A minibinder against a response regulatory domain

An arginine, charged at its tip and greasy along its stem, marked one helix of the site on the target, a response regulatory domain-containing protein from Verrucomicrobiota. The starting design was a helical minibinder of 76 residues. All structures and binding outcomes here were computed, not measured.

Target: MNILLVEDHQDTQRVLSTLLKHSGHQILVASNYLQALRLLVRTQPEVLLCDLGLPDGDGLDLVAKAKMQRPGIKTIAVTGRASDEEREIGLKAGFDHYVTKPLDFQALRALLAADK

Starting binder: MKKLSKEEEKQDKVIKALLIEFKRLEYEFPDDSTAKNYFRIMEQLFKIYLETKDPKEKRELFETVKALFNLFEEAQ

Modelled complex:
């Protein structure tokens, strides 16, 4: 699948993109909100994998824009902590799934393979 | 060419030893799901690294292995 990965942490970015590419996905990487918005507008990713703690913008706003552009886009929030309250806020904002850091890559692969 | 340099052969041996060690750690860790996730990711990256033959790709994968170790240390 075509995945837009939005992650400002270089080590996380490198590990995730490497594993996802080896799993047969096509990865576009954005290190911040503005790069992510630009790639989202210029491409049609099938998956948005987005860190909520972006340095220059709001990941919740980005997921809303992604859903407007492509209502069937699969959106996965990534965060360092995921309380039940934070998970509920992300789901209300339009994220389909919510995954905590450090990322369980087996869980991520299952979410990517699941039918929407 | 297709053959690894002496340095790359040395790195391959280190990675193979680490793969064996991390497989044992995954087996021996009780119910710490966070640590098990890191060990599973490390195991997958080591396998990818050892299967990769292109020297440029192998160097990039080694940087990814180092990045994963940094993430693991930050989590401890």
């Amino acid at each position: 699948m075509n995945i837009l990965l939005v992650e400002d942490h270089q080590d996380t970015q490198r590990v995730l993109s490497t594993l996802l590419k080896h799993s047969g996905h096509q990865i576009l990487v954005a290190s911040n909100y503005l790069q992510a918005l630009r790639l989202l507008v210029r491409t049609q990713p099938e998956v948005l994998l987005c860190d909520l703690g972006l340095p220059d913008g709001d990941g919740l706003d980005l997921v809303a824009k992604a859903k407007m552009q492509r209502p069937g886009i699969k959106t996965i929030a990534v965060t360092g902590r995921a309380s039940d309250e934070e998970r509920e806020i992300g789901l209300k904002a339009g994220f389909d799934h919510y995954v905590t850091k450090p990322l369980d890559f087996q869980a991520l692969r299952a979410l990517l393979a699941a039918d929407k | 060419m297709k053959k690894l340099s002496k340095e790359e052969e040395k790195q391959d041996k280190v990675i193979k030893a680490l793969l064996i060690e991390f497989k044992r750690l995954e087996y021996e860790f009780p119910d710490d799901s966070t640590a098990k996730n890191y060990f599973r990711i490390m195991e997958q990256l080591f396998k990818i690294y050892l299967e990769t033959k292109d020297p440029k790709e192998k160097r990039e994968l080694f940087e990814t292995v180092k990045a994963l170790f940094n993430l693991f240390e930050e989590a401890q």

That arginine, Arg14, formed a salt bridge with binder Glu60. The binder's third helix lay along target Asp11, Arg14, Val15 and Thr18, while its second covered Leu19, His22, Pro102, Asp104 and Phe105. Every swap below was made in the binder, on the running best.

Step 1. Judged against the running best, Tyr38Glu with Glu63Asp conferred greatly diminished predicted binding. Tyr38 had rested on target Pro102, and Glu63 on target Arg14; the variant had no reliable pose. Putting charge against the proline or shortening the acid's reach could each have been responsible.

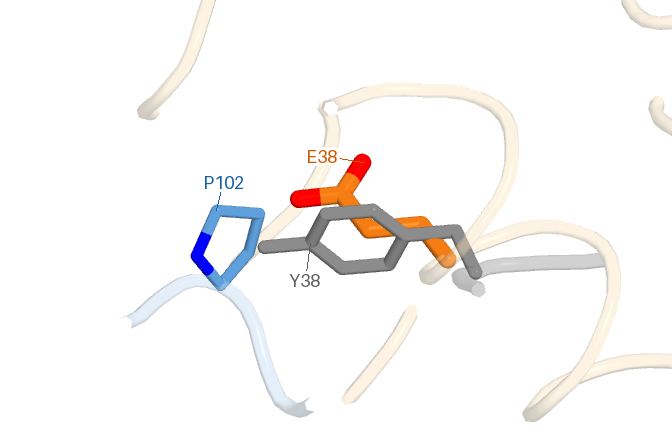
Tyr38Glu beside target Pro102, with the old side chain gray, the new one orange and target residues blue. Throughout, dashed lines are the polar contacts of just the one model drawn; the text follows the consensus of the predictions, so the two can differ.

Step 2. The predicted affinity class for Gln44Ser with Leu61Gln was compromised. Gln44 had packed against target Leu19 and Phe105, whereas the short serine only grazed Leu19. Position 61 stayed marginal to target Thr18. Despite new contacts from binder Leu45, losing cover over two hydrophobic residues probably hurt.

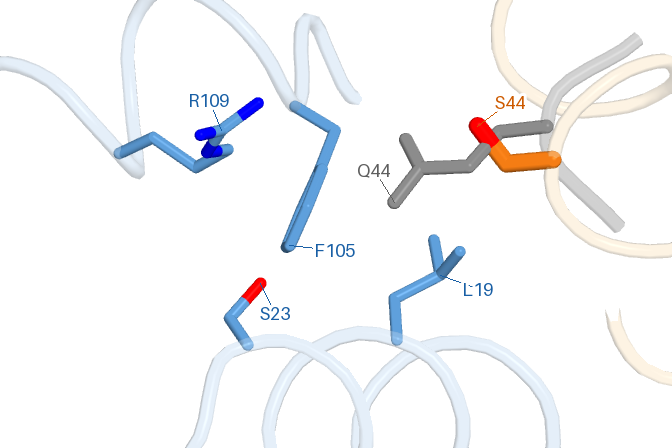
Gln44Ser with target Leu19, Phe105 and Arg109.

Step 3. The Asn37Glu, Leu68Phe mutant was classified as affinity-reducing in the model. Asn37 had lain against target Asp104, and glutamate brought a like charge close to it. Phe68 kept the leucine's contact with target Val15, leaving repulsion as the more evident explanation.

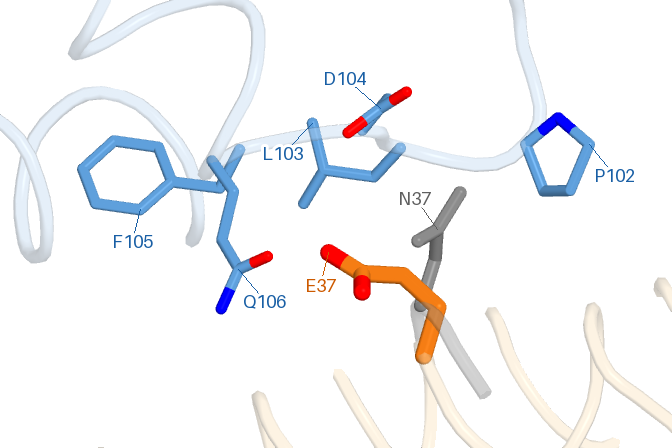
Asn37Glu with target Pro102 through Gln106.

Step 4. Against the running best, Thr64Tyr with Leu68Ile conferred much weaker predicted binding. Thr64 had nestled among target Arg14, Val15 and Thr18, hydrogen-bonding to the last, and Leu68 had met Val15. No dependable pose emerged, perhaps because tyrosine was too bulky for so close an approach.

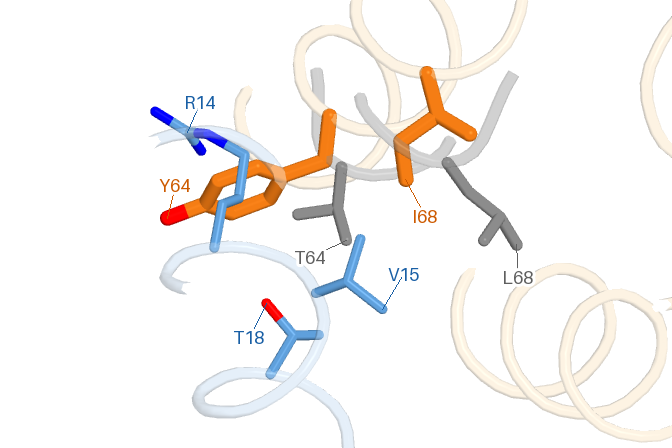
Thr64Tyr and Leu68Ile, laid onto the earlier pose, with target Arg14, Val15 and Thr18.

Step 5. For Tyr38Met with Arg40Lys, computed affinity was essentially unaltered. Met38 did not hold the tyrosine's contact with target Pro102, and Lys40 lost a faint touch on target Gln106. Neither contact seemed indispensable, but the starting design remained the running best.

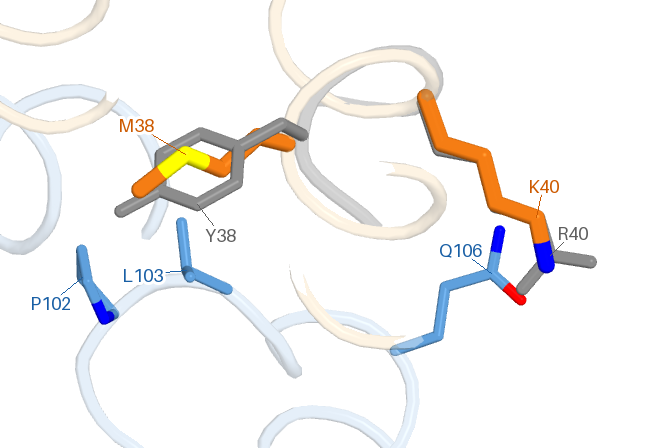
Tyr38Met and Arg40Lys with target Pro102, Leu103 and Gln106.

Step 6. The Arg40Asp, Thr64Ala mutant was predicted to be affinity-enhancing, and both swaps were carried forward. Asp40 made no lasting target contact. Ala64 gave up the threonine's hydrogen bond and packed only on target Thr18, while binder Glu60 gained a salt bridge to target Lys21. A methyl group may have let the helices settle together better, though neither swap was tested alone.

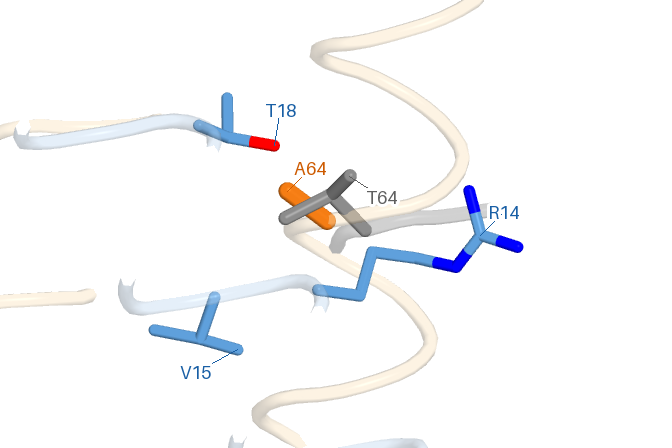
Thr64Ala with target Arg14, Val15 and Thr18.

Step 7. Relative to the new running best, Asn37Ser, Asn70Ser and Leu71Phe conferred sharply diminished predicted binding. Both asparagines had only brushed the target, whereas Leu71 had packed against its Asp11 and Thr12. The variant could not be placed with confidence; crowding by the phenyl ring was one possible cause.

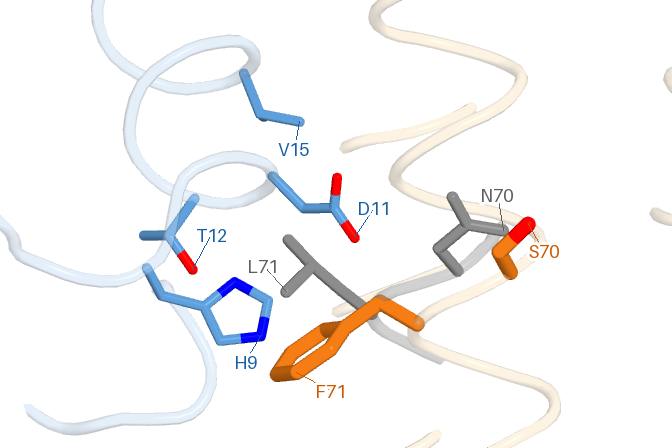
Leu71Phe and Asn70Ser with target His9, Asp11, Thr12 and Val15.

Step 8. The modelled affinity class for Tyr38Met with Asn70Asp was compromised. This time methionine retained the contact with target Pro102, but Asp70 set a negative charge near target Asp11. Since Met38 had been tolerated in step 5, suspicion fell on the facing acids.

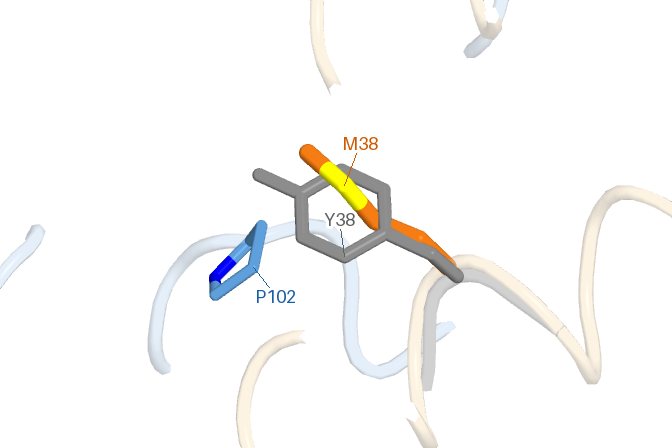
Tyr38Met beside target Pro102.

Step 9. The Glu63Arg, Ala64Gly, Glu74Arg mutant was predicted to be strongly affinity-reducing. Arg63 still lay against target Arg14, now with a like charge. Gly64 barely reached target Thr18, and Arg74 lost the glutamate's hydrogen bond to target His9. Those costs, with glycine's poor helix propensity, may have outweighed removing an acid near target Asp11.

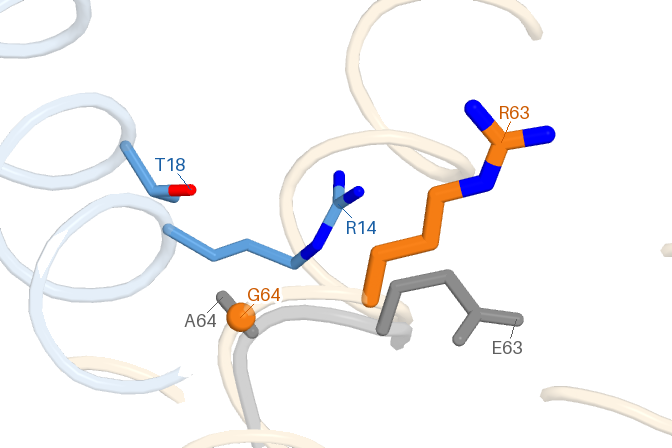
Ala64Gly and Glu63Arg with target Arg14 and Thr18.

Step 10. Compared with the running best, Thr34Lys with Thr52Ser conferred no appreciable change in predicted binding, and neither was kept. Lysine packed on target Pro102 as threonine had, presumably through its hydrocarbon stem. Position 52, in a binder loop, had no stable target contact either way.

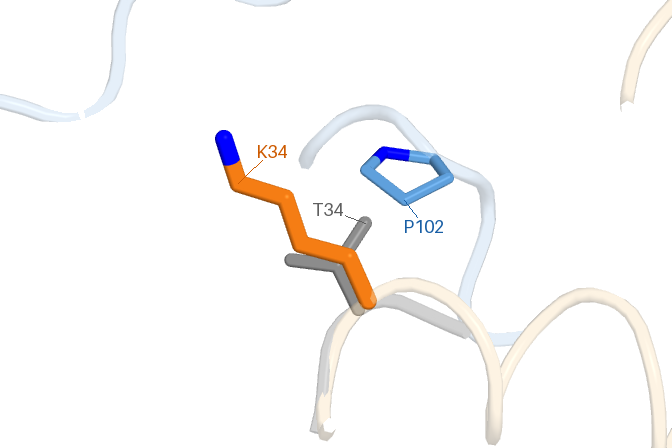
Thr34Lys beside target Pro102.

Step 11. For Tyr38Ile with Ala64Glu, predicted affinity was severely compromised. Tyr38 had met target Pro102 and Ala64 target Thr18, but the variant yielded no trustworthy pose. Glutamate may have been too large and too costly to bury between helices, even with target Arg14 nearby.

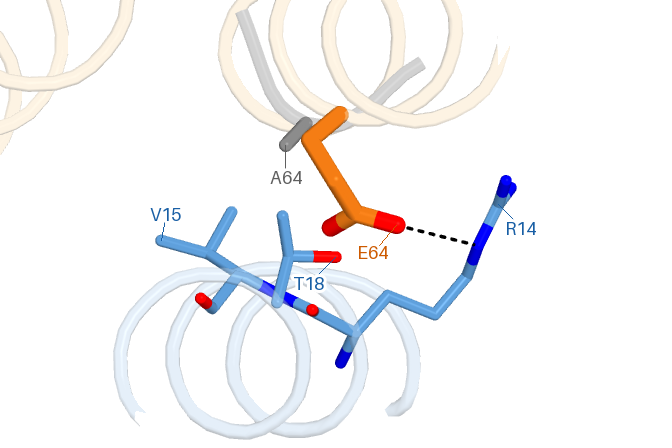
Ala64Glu with target Arg14, Val15 and Thr18.

Step 12. The Ala64Tyr, Ala67Arg mutant was classified as strongly affinity-reducing in the model. The two alanines had lain against target Thr18, Asp11 and Arg14. Their replacements left the pose unresolved, plausibly because large side chains held the helices apart.

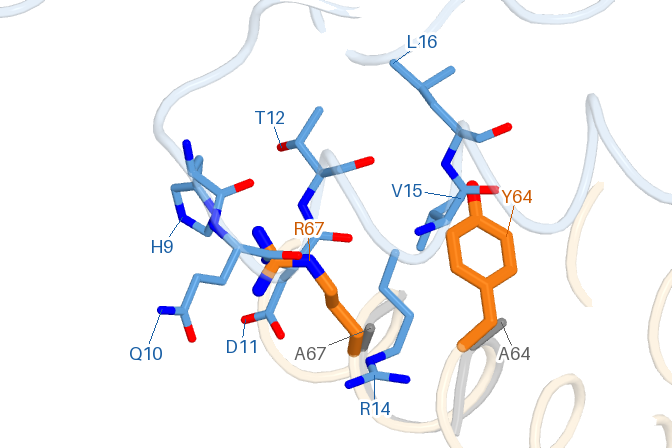
Ala64Tyr and Ala67Arg, laid onto the earlier pose, with target His9 through Thr12 and Arg14 through Leu16.

Step 13. Judged against the running best, Leu61Asn, Asn70Arg and Leu71Val conferred improved predicted binding, and all three were retained. Arg70 turned a glancing contact with target Asp11 into packing and a salt bridge. Val71 kept Asp11 but released Thr12, and Asn61 remained peripheral. Binder Leu45 gained target Val15 and Thr18, although the bridge to Lys21 disappeared. Charge pairing was an attractive explanation, given step 8, but was not isolated.

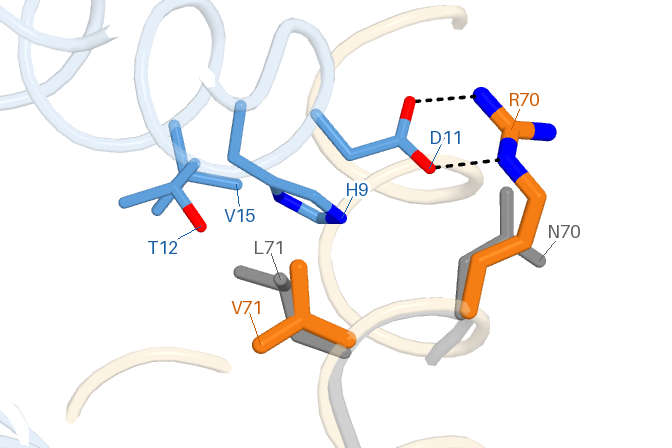
Leu71Val and Asn70Arg with target His9, Asp11, Thr12 and Val15.

Step 14. The computed affinity class for Asn37Leu with Gln44Arg was improved, and this pair joined the running best. Leu37 added target Pro102 to the asparagine's contact with Asp104. Arg44 spanned target Leu19 and Phe105, where glutamine had by then packed only on Leu19. Broader nonpolar contact apparently outweighed trading a hydrogen bond to target Arg109 for a like charge near it.

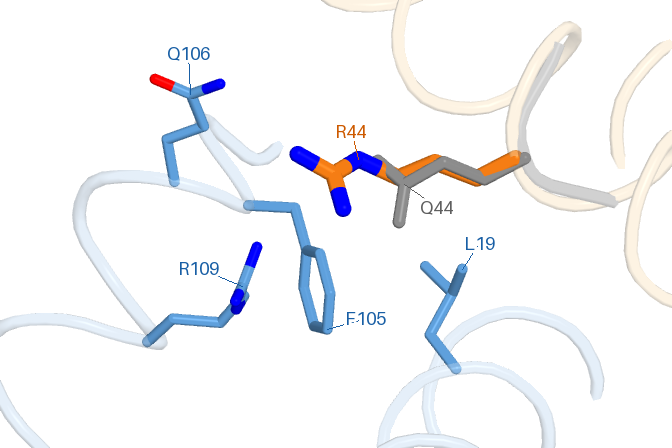
Gln44Arg with target Leu19, Phe105, Gln106 and Arg109.

Step 15. The Lys23Val, Glu63Lys mutant was predicted to be strongly affinity-reducing, with no credible pose. Lys23, on the binder's first helix, had no steady target contact, whereas Glu63 had lain against target Arg14. Repulsion there was likely, as in step 9, although valine could also have disturbed the fold.

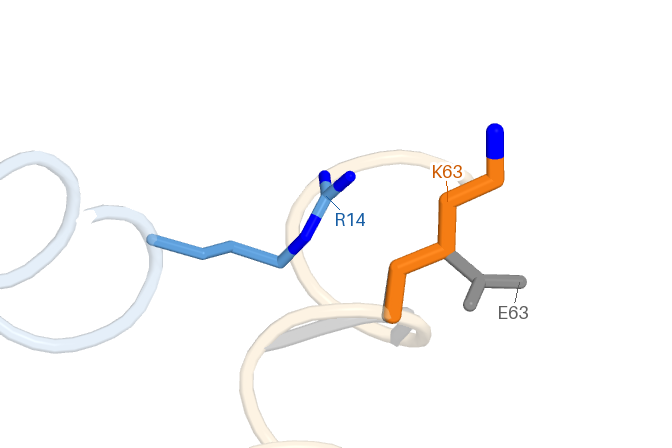
Glu63Lys, laid onto the earlier pose, beside target Arg14.

Step 16. Against the running best, Tyr38Phe with Ala64Ser conferred greatly diminished predicted binding, and the pose became uncertain. One swap removed a hydroxyl from the ring on target Pro102; the other added one against target Arg14 and Thr18. Since threonine had been accommodated at 64, the contacts did not explain so large a loss.

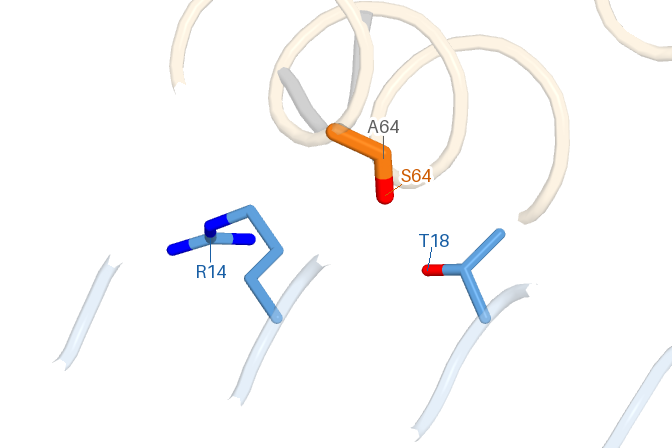
Ala64Ser, laid onto the earlier pose, with target Arg14 and Thr18.

Step 17. For Arg44Trp with Ile48His, modelled affinity was severely compromised. Arg44 had covered target Leu19 and Phe105, and Ile48 had packed on target His22. No convincing pose remained; a rigid indole may have fitted poorly, or histidine may have been too polar a replacement for isoleucine.

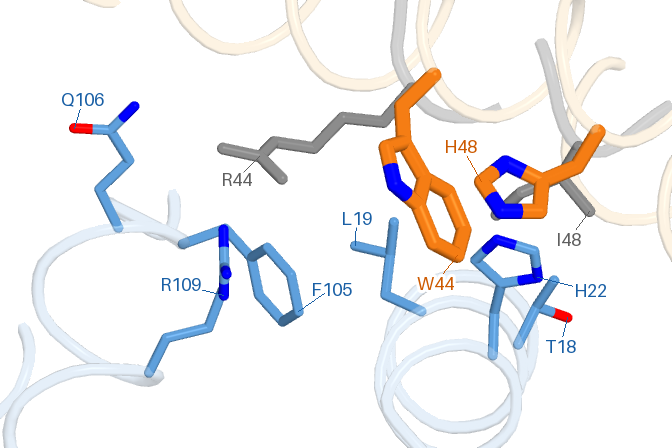
Arg44Trp and Ile48His, laid onto the earlier pose, with target Leu19, His22, Phe105 and Arg109.

The design from step 14 was the best overall, with a confidently modelled interface and far better predicted binding than the start. It carried Asn37Leu, Arg40Asp, Gln44Arg, Leu61Asn, Thr64Ala, Asn70Arg and Leu71Val.

Final binder: MKKLSKEEEKQDKVIKALLIEFKRLEYEFPDDSTAKLYFDIMERLFKIYLETKDPKEKRENFEAVKALFRVFEEAQ

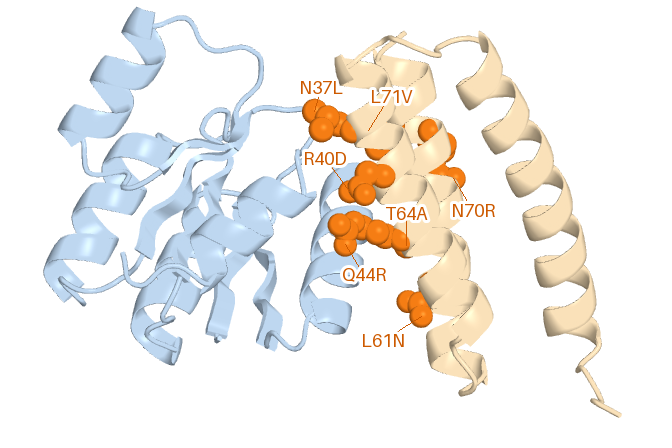
The final complex, with the target pale blue, the binder pale orange and side chains that differ from the start as orange spheres.

Because swaps came in groups, each positional preference remained an inference. On the binder's third helix, the predictions favored alanines at 64 and 67 against target Asp11, Arg14 and Thr18, with aliphatic residues at 68 and 71 against Val15 and Asp11. They favored glutamate at 63 beside target Arg14, arginine at 70 opposite Asp11, and Glu74 reaching His9.

On the second helix, they favored leucine at 37 and tyrosine at 38 over target Pro102, a long flexible side chain at 44 across Leu19 and Phe105, and aliphatic residues at 41, 45 and 48 along the strip from Val15 to His22. They argued against acids at 37 or 70, positive charge at 63, serine or tryptophan at 44, and bulk at 64, 67 or 71.